# Designing an antibody Fv against a bacterial DUF4160 domain-containing protein

Target sequence: MPTLSMFFGIIVQMNYRNEHNPPHIHATYQGHRASYDFDGNVTAGEPLPRKQHRILVAWIELHREELEANWTLAMNNEPIYPIAPLAL

Starting Fv, numbered sequentially along each chain: VH: EVQLVESGGGLIQPGGSLRLSCSASEFISRPSAMTWVRQAPGKGLEWVSIIITSDFPLYADSVKGRFSISRDDSRNTLYLQMNSLRAEDTAVYYCARIFPLRLGGGGYVTIEIWGQGTMVTVSS VL: QSALTQPPSASGSPGQSVTISCTGTRSNIGGLGYVSWYQQHPGKAPKLIISEVSKRPSGVPARFSGSKSGNRASLTVSGLQTEDEADYYCSSVDYSKLQKVFGTGTKVTVL

Modelled complex:
Amino acid sequence: MPTLSMFFGIIVQMNYRNEHNPPHIHATYQGHRASYDFDGNVTAGEPLPRKQHRILVAWIELHREELEANWTLAMNNEPIYPIAPLAL
Amino acid sequence: EVQLVESGGGLIQPGGSLRLSCSASEFISRPSAMTWVRQAPGKGLEWVSIIITSDFPLYADSVKGRFSISRDDSRNTLYLQMNSLRAEDTAVYYCARIFPLRLGGGGYVTIEIWGQGTMVTVSS
Amino acid sequence: QSALTQPPSASGSPGQSVTISCTGTRSNIGGLGYVSWYQQHPGKAPKLIISEVSKRPSGVPARFSGSKSGNRASLTVSGLQTEDEADYYCSSVDYSKLQKVFGTGTKVTVL
Repeated sequence: MPTLSMFFGIIVQMNYRNEHNPPHIHATYQGHRASYDFDGNVTAGEPLPRKQHRILVAWIELHREELEANWTLAMNNEPIYPIAPLAL
Repeated sequence: EVQLVESGGGLIQPGGSLRLSCSASEFISRPSAMTWVRQAPGKGLEWVSIIITSDFPLYADSVKGRFSISRDDSRNTLYLQMNSLRAEDTAVYYCARIFPLRLGGGGYVTIEIWGQGTMVTVSS
Repeated sequence: QSALTQPPSASGSPGQSVTISCTGTRSNIGGLGYVSWYQQHPGKAPKLIISEVSKRPSGVPARFSGSKSGNRASLTVSGLQTEDEADYYCSSVDYSKLQKVFGTGTKVTVL
């Protein structure tokens, strides 16, 4: 599962084989795992810890266009590209 | 070529308030995080605050509870409301915008655009 | 409250290399922490010269390079030129506080 970005200890990944699911990413933080849609809603698992959840939702908002473009590439089995980490 | 311009600095007594503004020379429609960084005379850089989205401000401990960051995306403007000012808040205040620029071929570069700063002096 | 530790000064002759250290903790530079480096000439705003540990923004000369190992980051300026005389700051994000932190700064002098 390719890594799209890493920041604040969060690892963001996207799977190529999800043609039946709505667009989403997978997020991992210190053993916590969750799936998020591109509106920042948790679609599987438990939300990340509160601070990391807020950071991730903000990152999703900043990069929604890039996430949607990567989802289209993934569903067409084309190479996806990394997205810039959240910077302060 | 986009330039950022800070304004609202000046001389103020301790306990007073000031509001800083940061405007862009051209409208920036690309989503960006916006930040304030300050530098006391002869000293190093100190991060003050960032607003990542309109609902997600973060602050340094030294200003938390006294300063409030906000943005008006329709005017492409960043604000810093500074209340209960202290002598140690004396500094040049810089604004900056941070966003990725996507390259052809799927990569990116990080763009940071800085203003030239506005001076805030807190003195009796 | 915590700053990343840098040497207060460094110097070199034209054509030589200068390496500036930046020491933090596991909660910032260590682990998955990114490091940025800024150059500041007197009276000017800071300029980003390295992001994400080792990436150079467009227009930054290749003689600037960055790396990290453990809790320590390094900026190397090779082929030192007179215009490289400036203050240099590292920065990272403190994961425990979710705050940006700058280093103490290093004045580079070209001899």

All structures and changes in binding here come from computation rather than measurement.

## The VH face of the interface

Q: Does the VH I52E + VL L32Y mutant hold the target more tightly than the starting design, our first template?

A: Seemingly not; its predicted grip loosens greatly. VH Ile52, in CDR-H2, rests against target Ala58, Leu62 and Leu86, while VL Leu32 only grazes target Gly9. The mutant cannot be placed reliably. Burying a charge among nonpolar residues may be costly, but either swap could be responsible.

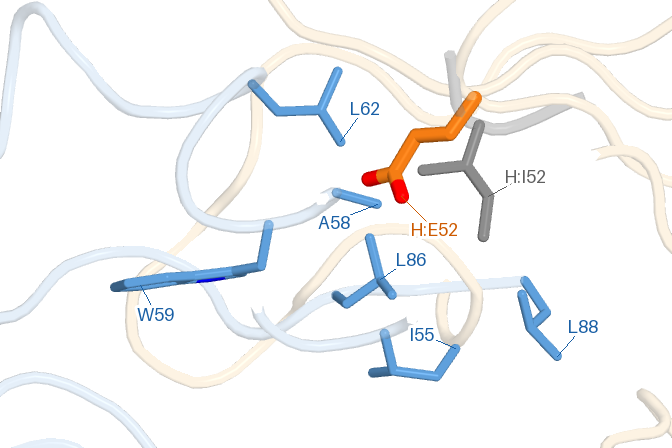
VH I52E overlaid on the template's pose near target Ala58, Leu62 and Leu86, with the old side chain gray, the new one orange and target residues blue. These views use one predicted model apiece and draw its polar contacts as dashes; the text follows the consensus of the predictions, so the two can differ.

Q: In which direction does VH Y108L push binding?

A: Downward, by prediction. VH Tyr108, in CDR-H3, lies along target Pro82 through Pro85, whereas leucine meets target Glu66 instead. VL Tyr34 also loses its hydrogen bond to the target's Met6 backbone. The broad ring may support the fit better than a branched side chain.

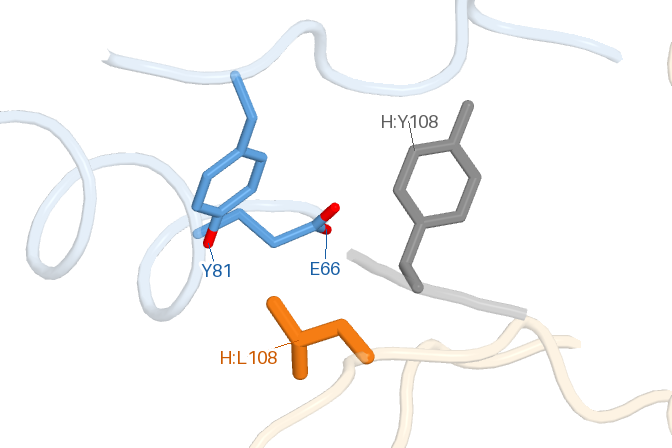
VH Y108L with target Glu66 and Tyr81.

Q: Would VH I52L + VH R102N be preferred over the template?

A: No, the template is predicted to bind better. VH Leu52 gives up the isoleucine's contacts and merely brushes target Leu88, and nearby VH Thr53 loses target Ala58 and Glu61. VH position 102 is peripheral as either arginine or asparagine. New VL contacts with target Met6, Gly9 and Ile11 evidently fail to compensate. Disturbed CDR-H2 packing is a plausible cause, though neither swap is tested alone.

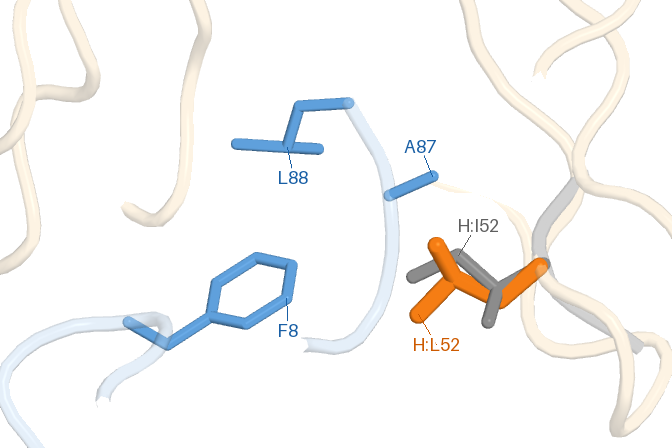
VH I52L with target Phe8, Ala87 and Leu88.

## Around target Phe8 and Leu88

Q: Consider VH R102L + VL Y95E. Does it raise, lower or preserve binding?

A: It is predicted to preserve it. VH Arg102 skims target Ala69 and Tyr81, while leucine settles against target Glu66. In CDR-L3, VL Glu95 keeps the tyrosine's contact with target Phe8 and hydrogen-bonds to the Gly9 backbone. These additions bring no net gain.

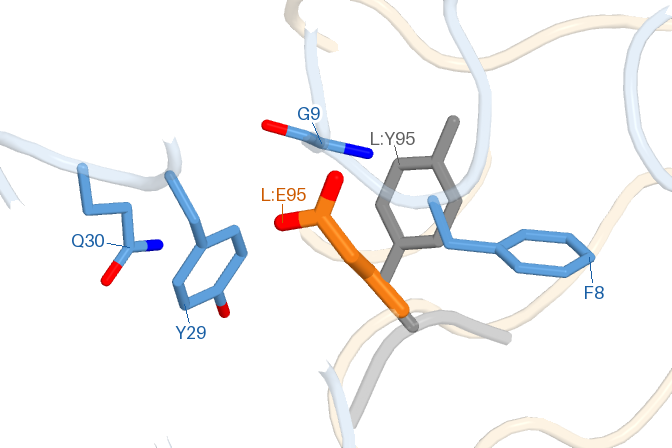
VL Y95E with target Phe8, Gly9, Tyr29 and Gln30.

Q: What happens to binding in the VL K100M mutant?

A: It likely drops sharply. VL Lys100, in CDR-L3, lies against target Leu88 and hydrogen-bonds to its backbone. With methionine, no dependable pose emerges. Methionine is similarly long but lacks the charged amino group, which suggests that the polar tip matters.

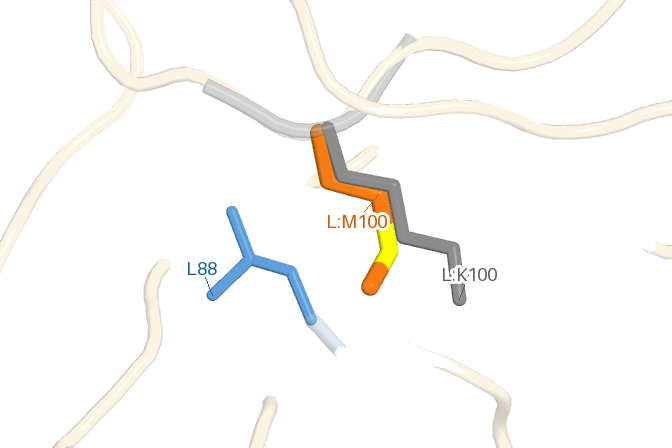
VL K100M overlaid on the template's pose beside target Leu88.

Q: What happens to binding if we go with VL Y95A?

A: Nothing much, by prediction. Alanine still touches target Phe8, and its backbone hydrogen-bonds to target Gln52. Elsewhere, CDR-L1 gains packing on target Met6 and Ile11, while VH loses some on target Leu62 and His63. The tyrosine ring appears dispensable.

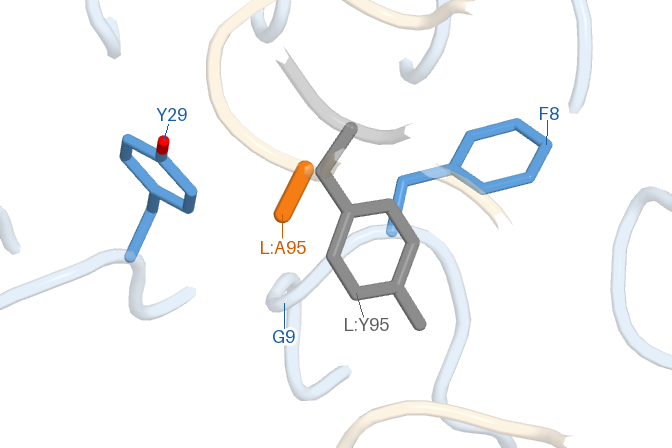
VL Y95A with target Phe8, Gly9 and Tyr29.

Q: Does the VL L98F mutant grip the target more tightly?

A: Seemingly not; its predicted grip stays similar. At this CDR-L3 position, leucine and phenylalanine both sit against target Phe8, Lys51 and Ile55. The extra nonpolar bulk fits but finds no new partner.

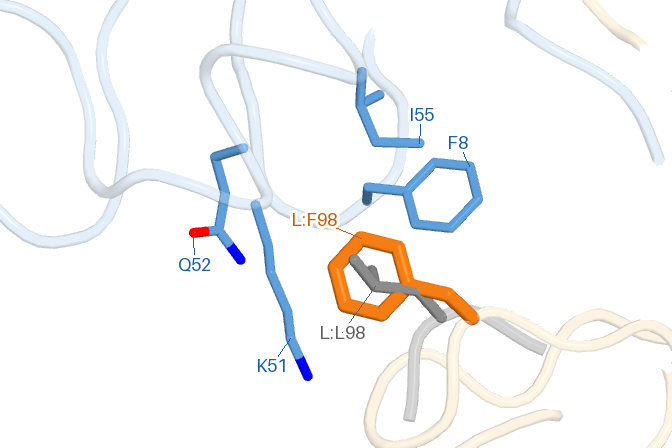
VL L98F with target Phe8, Lys51 and Ile55.

Q: Which way does VL Y34H push binding?

A: Nowhere; predicted binding stays put. Like the CDR-L1 tyrosine, histidine hydrogen-bonds to the target's Met6 backbone and leans on Pro85, so either polar ring seems to serve. Added contacts from VH Ile98 to target Ala87 and Leu88, and from VL Leu32 to target Ile11, yield no advantage.

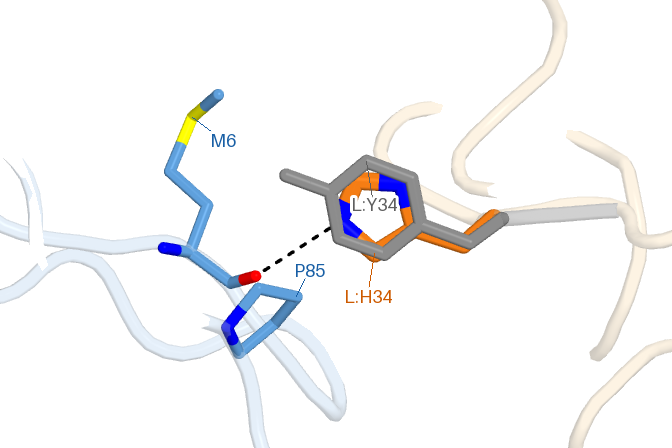
VL Y34H with target Met6 and Pro85.

## Target Leu62 and the neighboring loops

Q: Would VH S32F be favored over the template?

A: No, the template is expected to bind far better. VH Ser32, in CDR-H1, only just reaches target Leu62, and the phenylalanine mutant has no trustworthy pose. A large ring may crowd the interface or distort the loop.

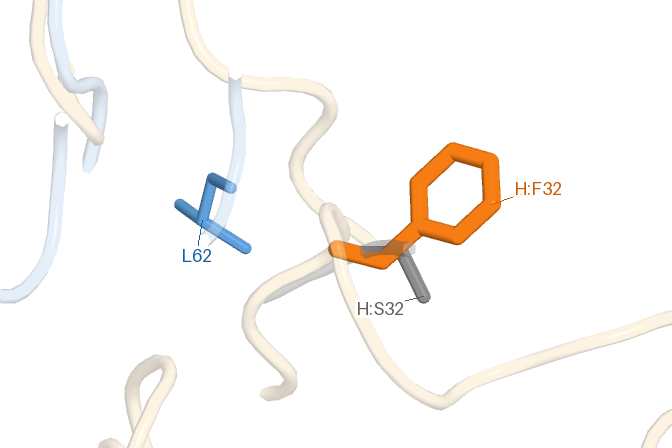
VH S32F overlaid on the template's pose beside target Leu62.

Q: Consider VH P31K + VH I52L. Does binding rise, fall or hold?

A: It is predicted to fall steeply. VH Pro31 and VH Ile52 both press on target Leu62, and the model cannot place the mutant with confidence. Replacing a rigid proline with a flexible, charged lysine could compound a poor fit at VH 52, but the effects cannot be separated.

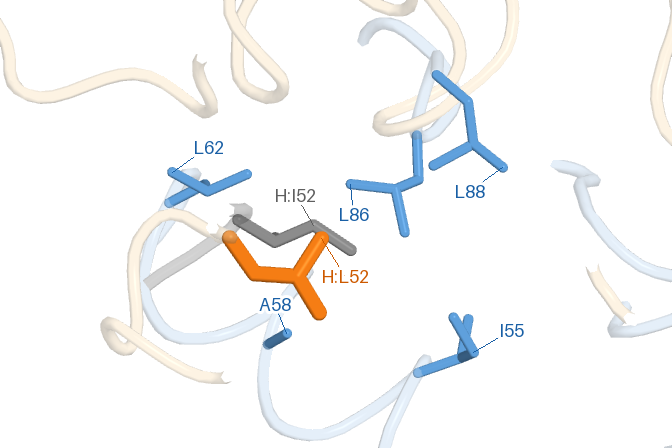
VH I52L overlaid on the template's pose near target Ala58, Leu62 and Leu86.

Q: What happens to binding in the VL Y95L mutant?

A: It likely stays put. Leucine touches target Phe8 just as tyrosine does. Since glutamate and alanine manage this too, the contact seems to depend little on side-chain type.

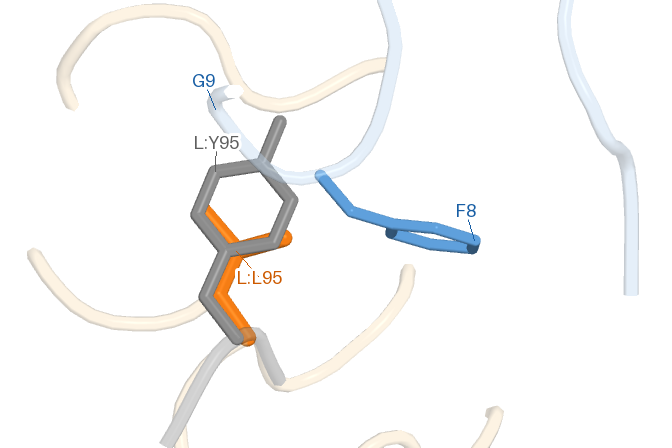
VL Y95L with target Phe8 and Gly9.

Q: What if we go with VH P100A?

A: Predicted binding is roughly unchanged. VH Pro100, in CDR-H3, nestles against target His63 and Ala84, while alanine retains only a faint touch on Ala84. The proline's packing apparently contributes little.

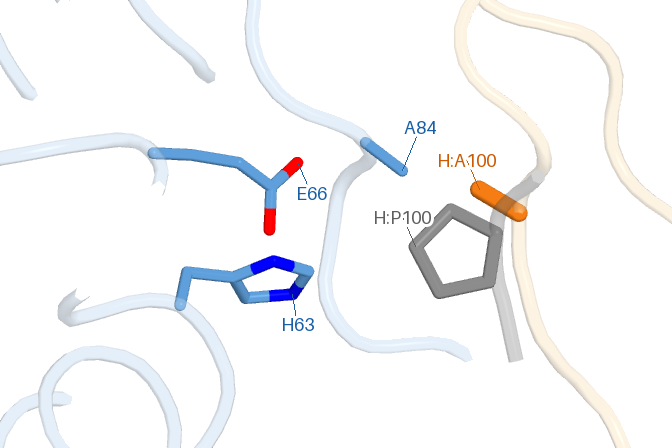
VH P100A with target His63, Glu66 and Ala84.

## CDR-L3 beside target Lys51 and Leu88

Q: Does the VL L98D mutant hold on more tightly?

A: Seemingly yes; predicted binding improves, and this mutant becomes the template. Aspartate keeps the leucine's contacts with target Phe8 and Lys51, lets go of Ile55, and forms a salt bridge with Lys51. VH also sheds some packing on target Ala58 and Ala84. Pairing the lysine's charge probably supplies what neither leucine nor phenylalanine can.

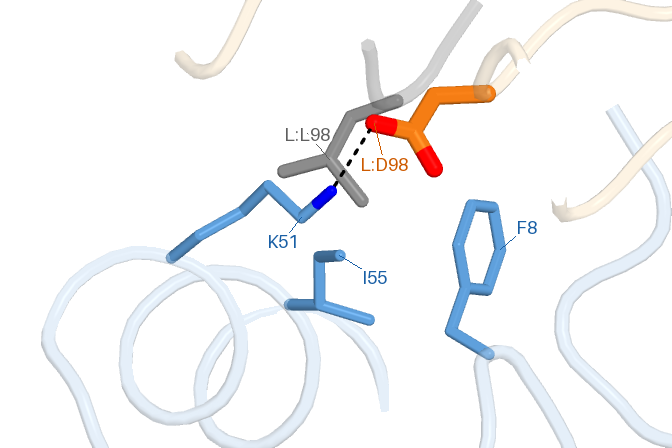
VL L98D with target Phe8, Lys51 and Ile55.

Q: In which direction does VL V93T push binding?

A: Upward, by prediction, so the swap joins VL L98D in the template. VL Val93 contacts target Phe8, Ala87 and Leu88. Threonine loses Ala87 but keeps the others and hydrogen-bonds to the Leu88 backbone. It likely helps by offering a hydroxyl within nearly the same shape as valine.

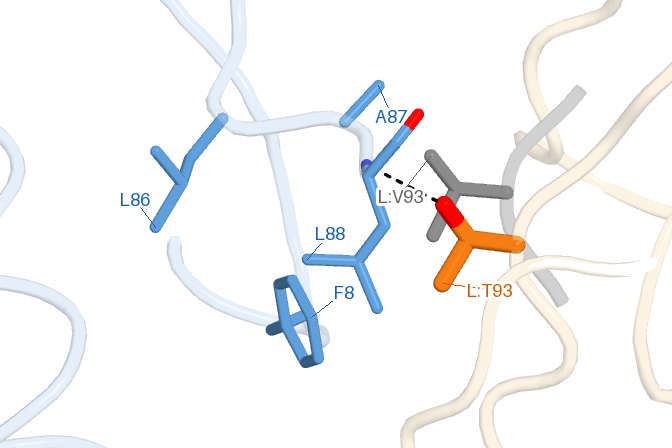
VL V93T with target Phe8, Ala87 and Leu88.

## VH along the target's helical surface

Q: Would VH A33S be preferred over the template?

A: No; neither is predicted to bind better. Alanine and serine both make only glancing contact with target Leu62 from CDR-H1, and the added hydroxyl finds no target partner.

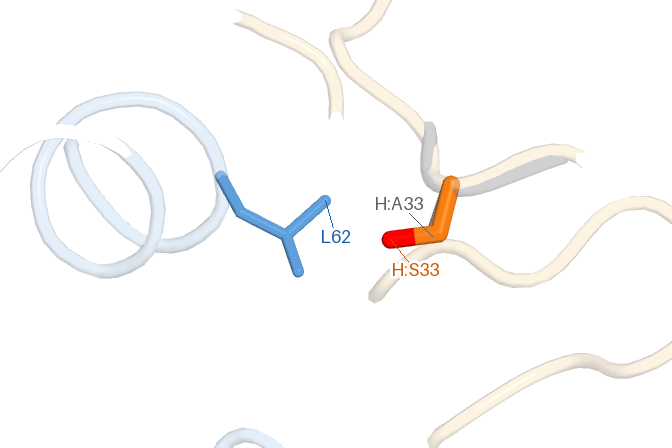
VH A33S with target Leu62.

Q: Consider VH F56V. Does it raise, lower or preserve binding?

A: It is expected to lower it. VH Phe56, in CDR-H2, covers target Arg54 and Ile55. Valine keeps Arg54 but trades Ile55 for Ala58. The shorter side chain probably buries less of this helix than the ring does.

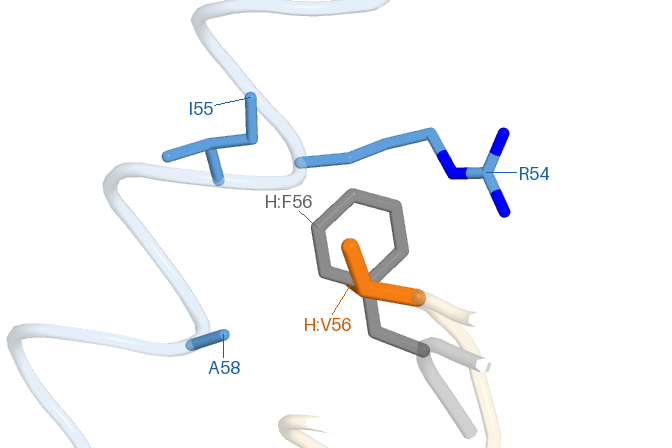
VH F56V with target Arg54, Ile55 and Ala58.

Q: What happens to binding in the VH S54K + VH P100S mutant?

A: It likely goes up, and both swaps are kept. VH position 54 makes no lasting target contact as serine or lysine. VH Pro100 lies against target Leu62 and His63 in this template, whereas serine hydrogen-bonds to target Glu66. That bond is a plausible explanation, given that alanine brought no gain, but the lysine may also contribute.

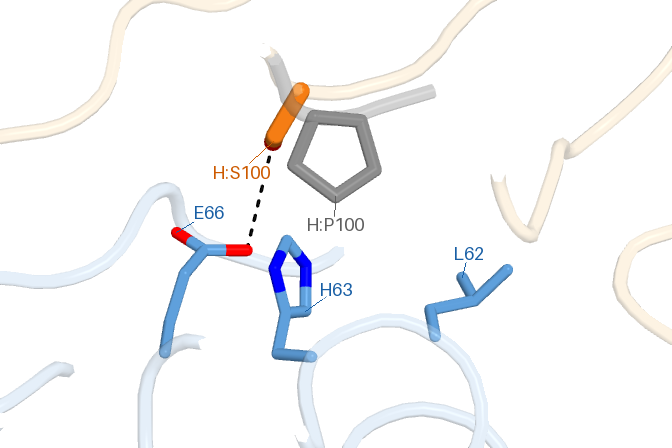
VH P100S with target Leu62, His63 and Glu66.

## The interface as a whole

The best design carries VH S54K + VH P100S + VL V93T + VL L98D. It has a confidently modelled interface and is predicted to bind far better than the starting Fv.

Final sequence: VH: EVQLVESGGGLIQPGGSLRLSCSASEFISRPSAMTWVRQAPGKGLEWVSIIITKDFPLYADSVKGRFSISRDDSRNTLYLQMNSLRAEDTAVYYCARIFSLRLGGGGYVTIEIWGQGTMVTVSS VL: QSALTQPPSASGSPGQSVTISCTGTRSNIGGLGYVSWYQQHPGKAPKLIISEVSKRPSGVPARFSGSKSGNRASLTVSGLQTEDEADYYCSSTDYSKDQKVFGTGTKVTVL

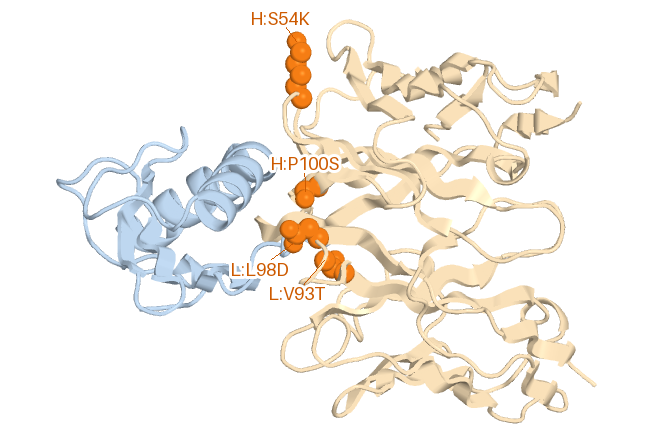
The final complex, with the target pale blue, the binder pale orange and side chains that differ from the start as orange spheres.

The predictions favor a nonpolar center on target Ile55, Ala58, Leu62, Leu86 and Leu88, covered by VH Pro31, Ile52 and Phe56. Every mutant replacing VH Ile52 fares worse, although each carries a second swap. A large ring is also preferred at VH 108, even though that tyrosine ends up against target Glu66.

Around this center, the predictions favor well-matched polar groups: an acid at VL 98 for target Lys51, threonine at VL 93 and lysine at VL 100 for the target's Leu88 backbone, and a hydrogen-bonding ring at VL 34 for its Met6 backbone. Serine at VH 100, facing target Glu66, is favored at least alongside VH Lys54. In the final model, VH Arg30 also pairs with target Glu65.

VL 95 accepts varied side chains, and extra contacts alone do not assure a predicted gain. The computed outcomes argue against bulk at VH 32, smaller aliphatic replacements at VH 56 or VH 108, and removing the charged tip of VL Lys100.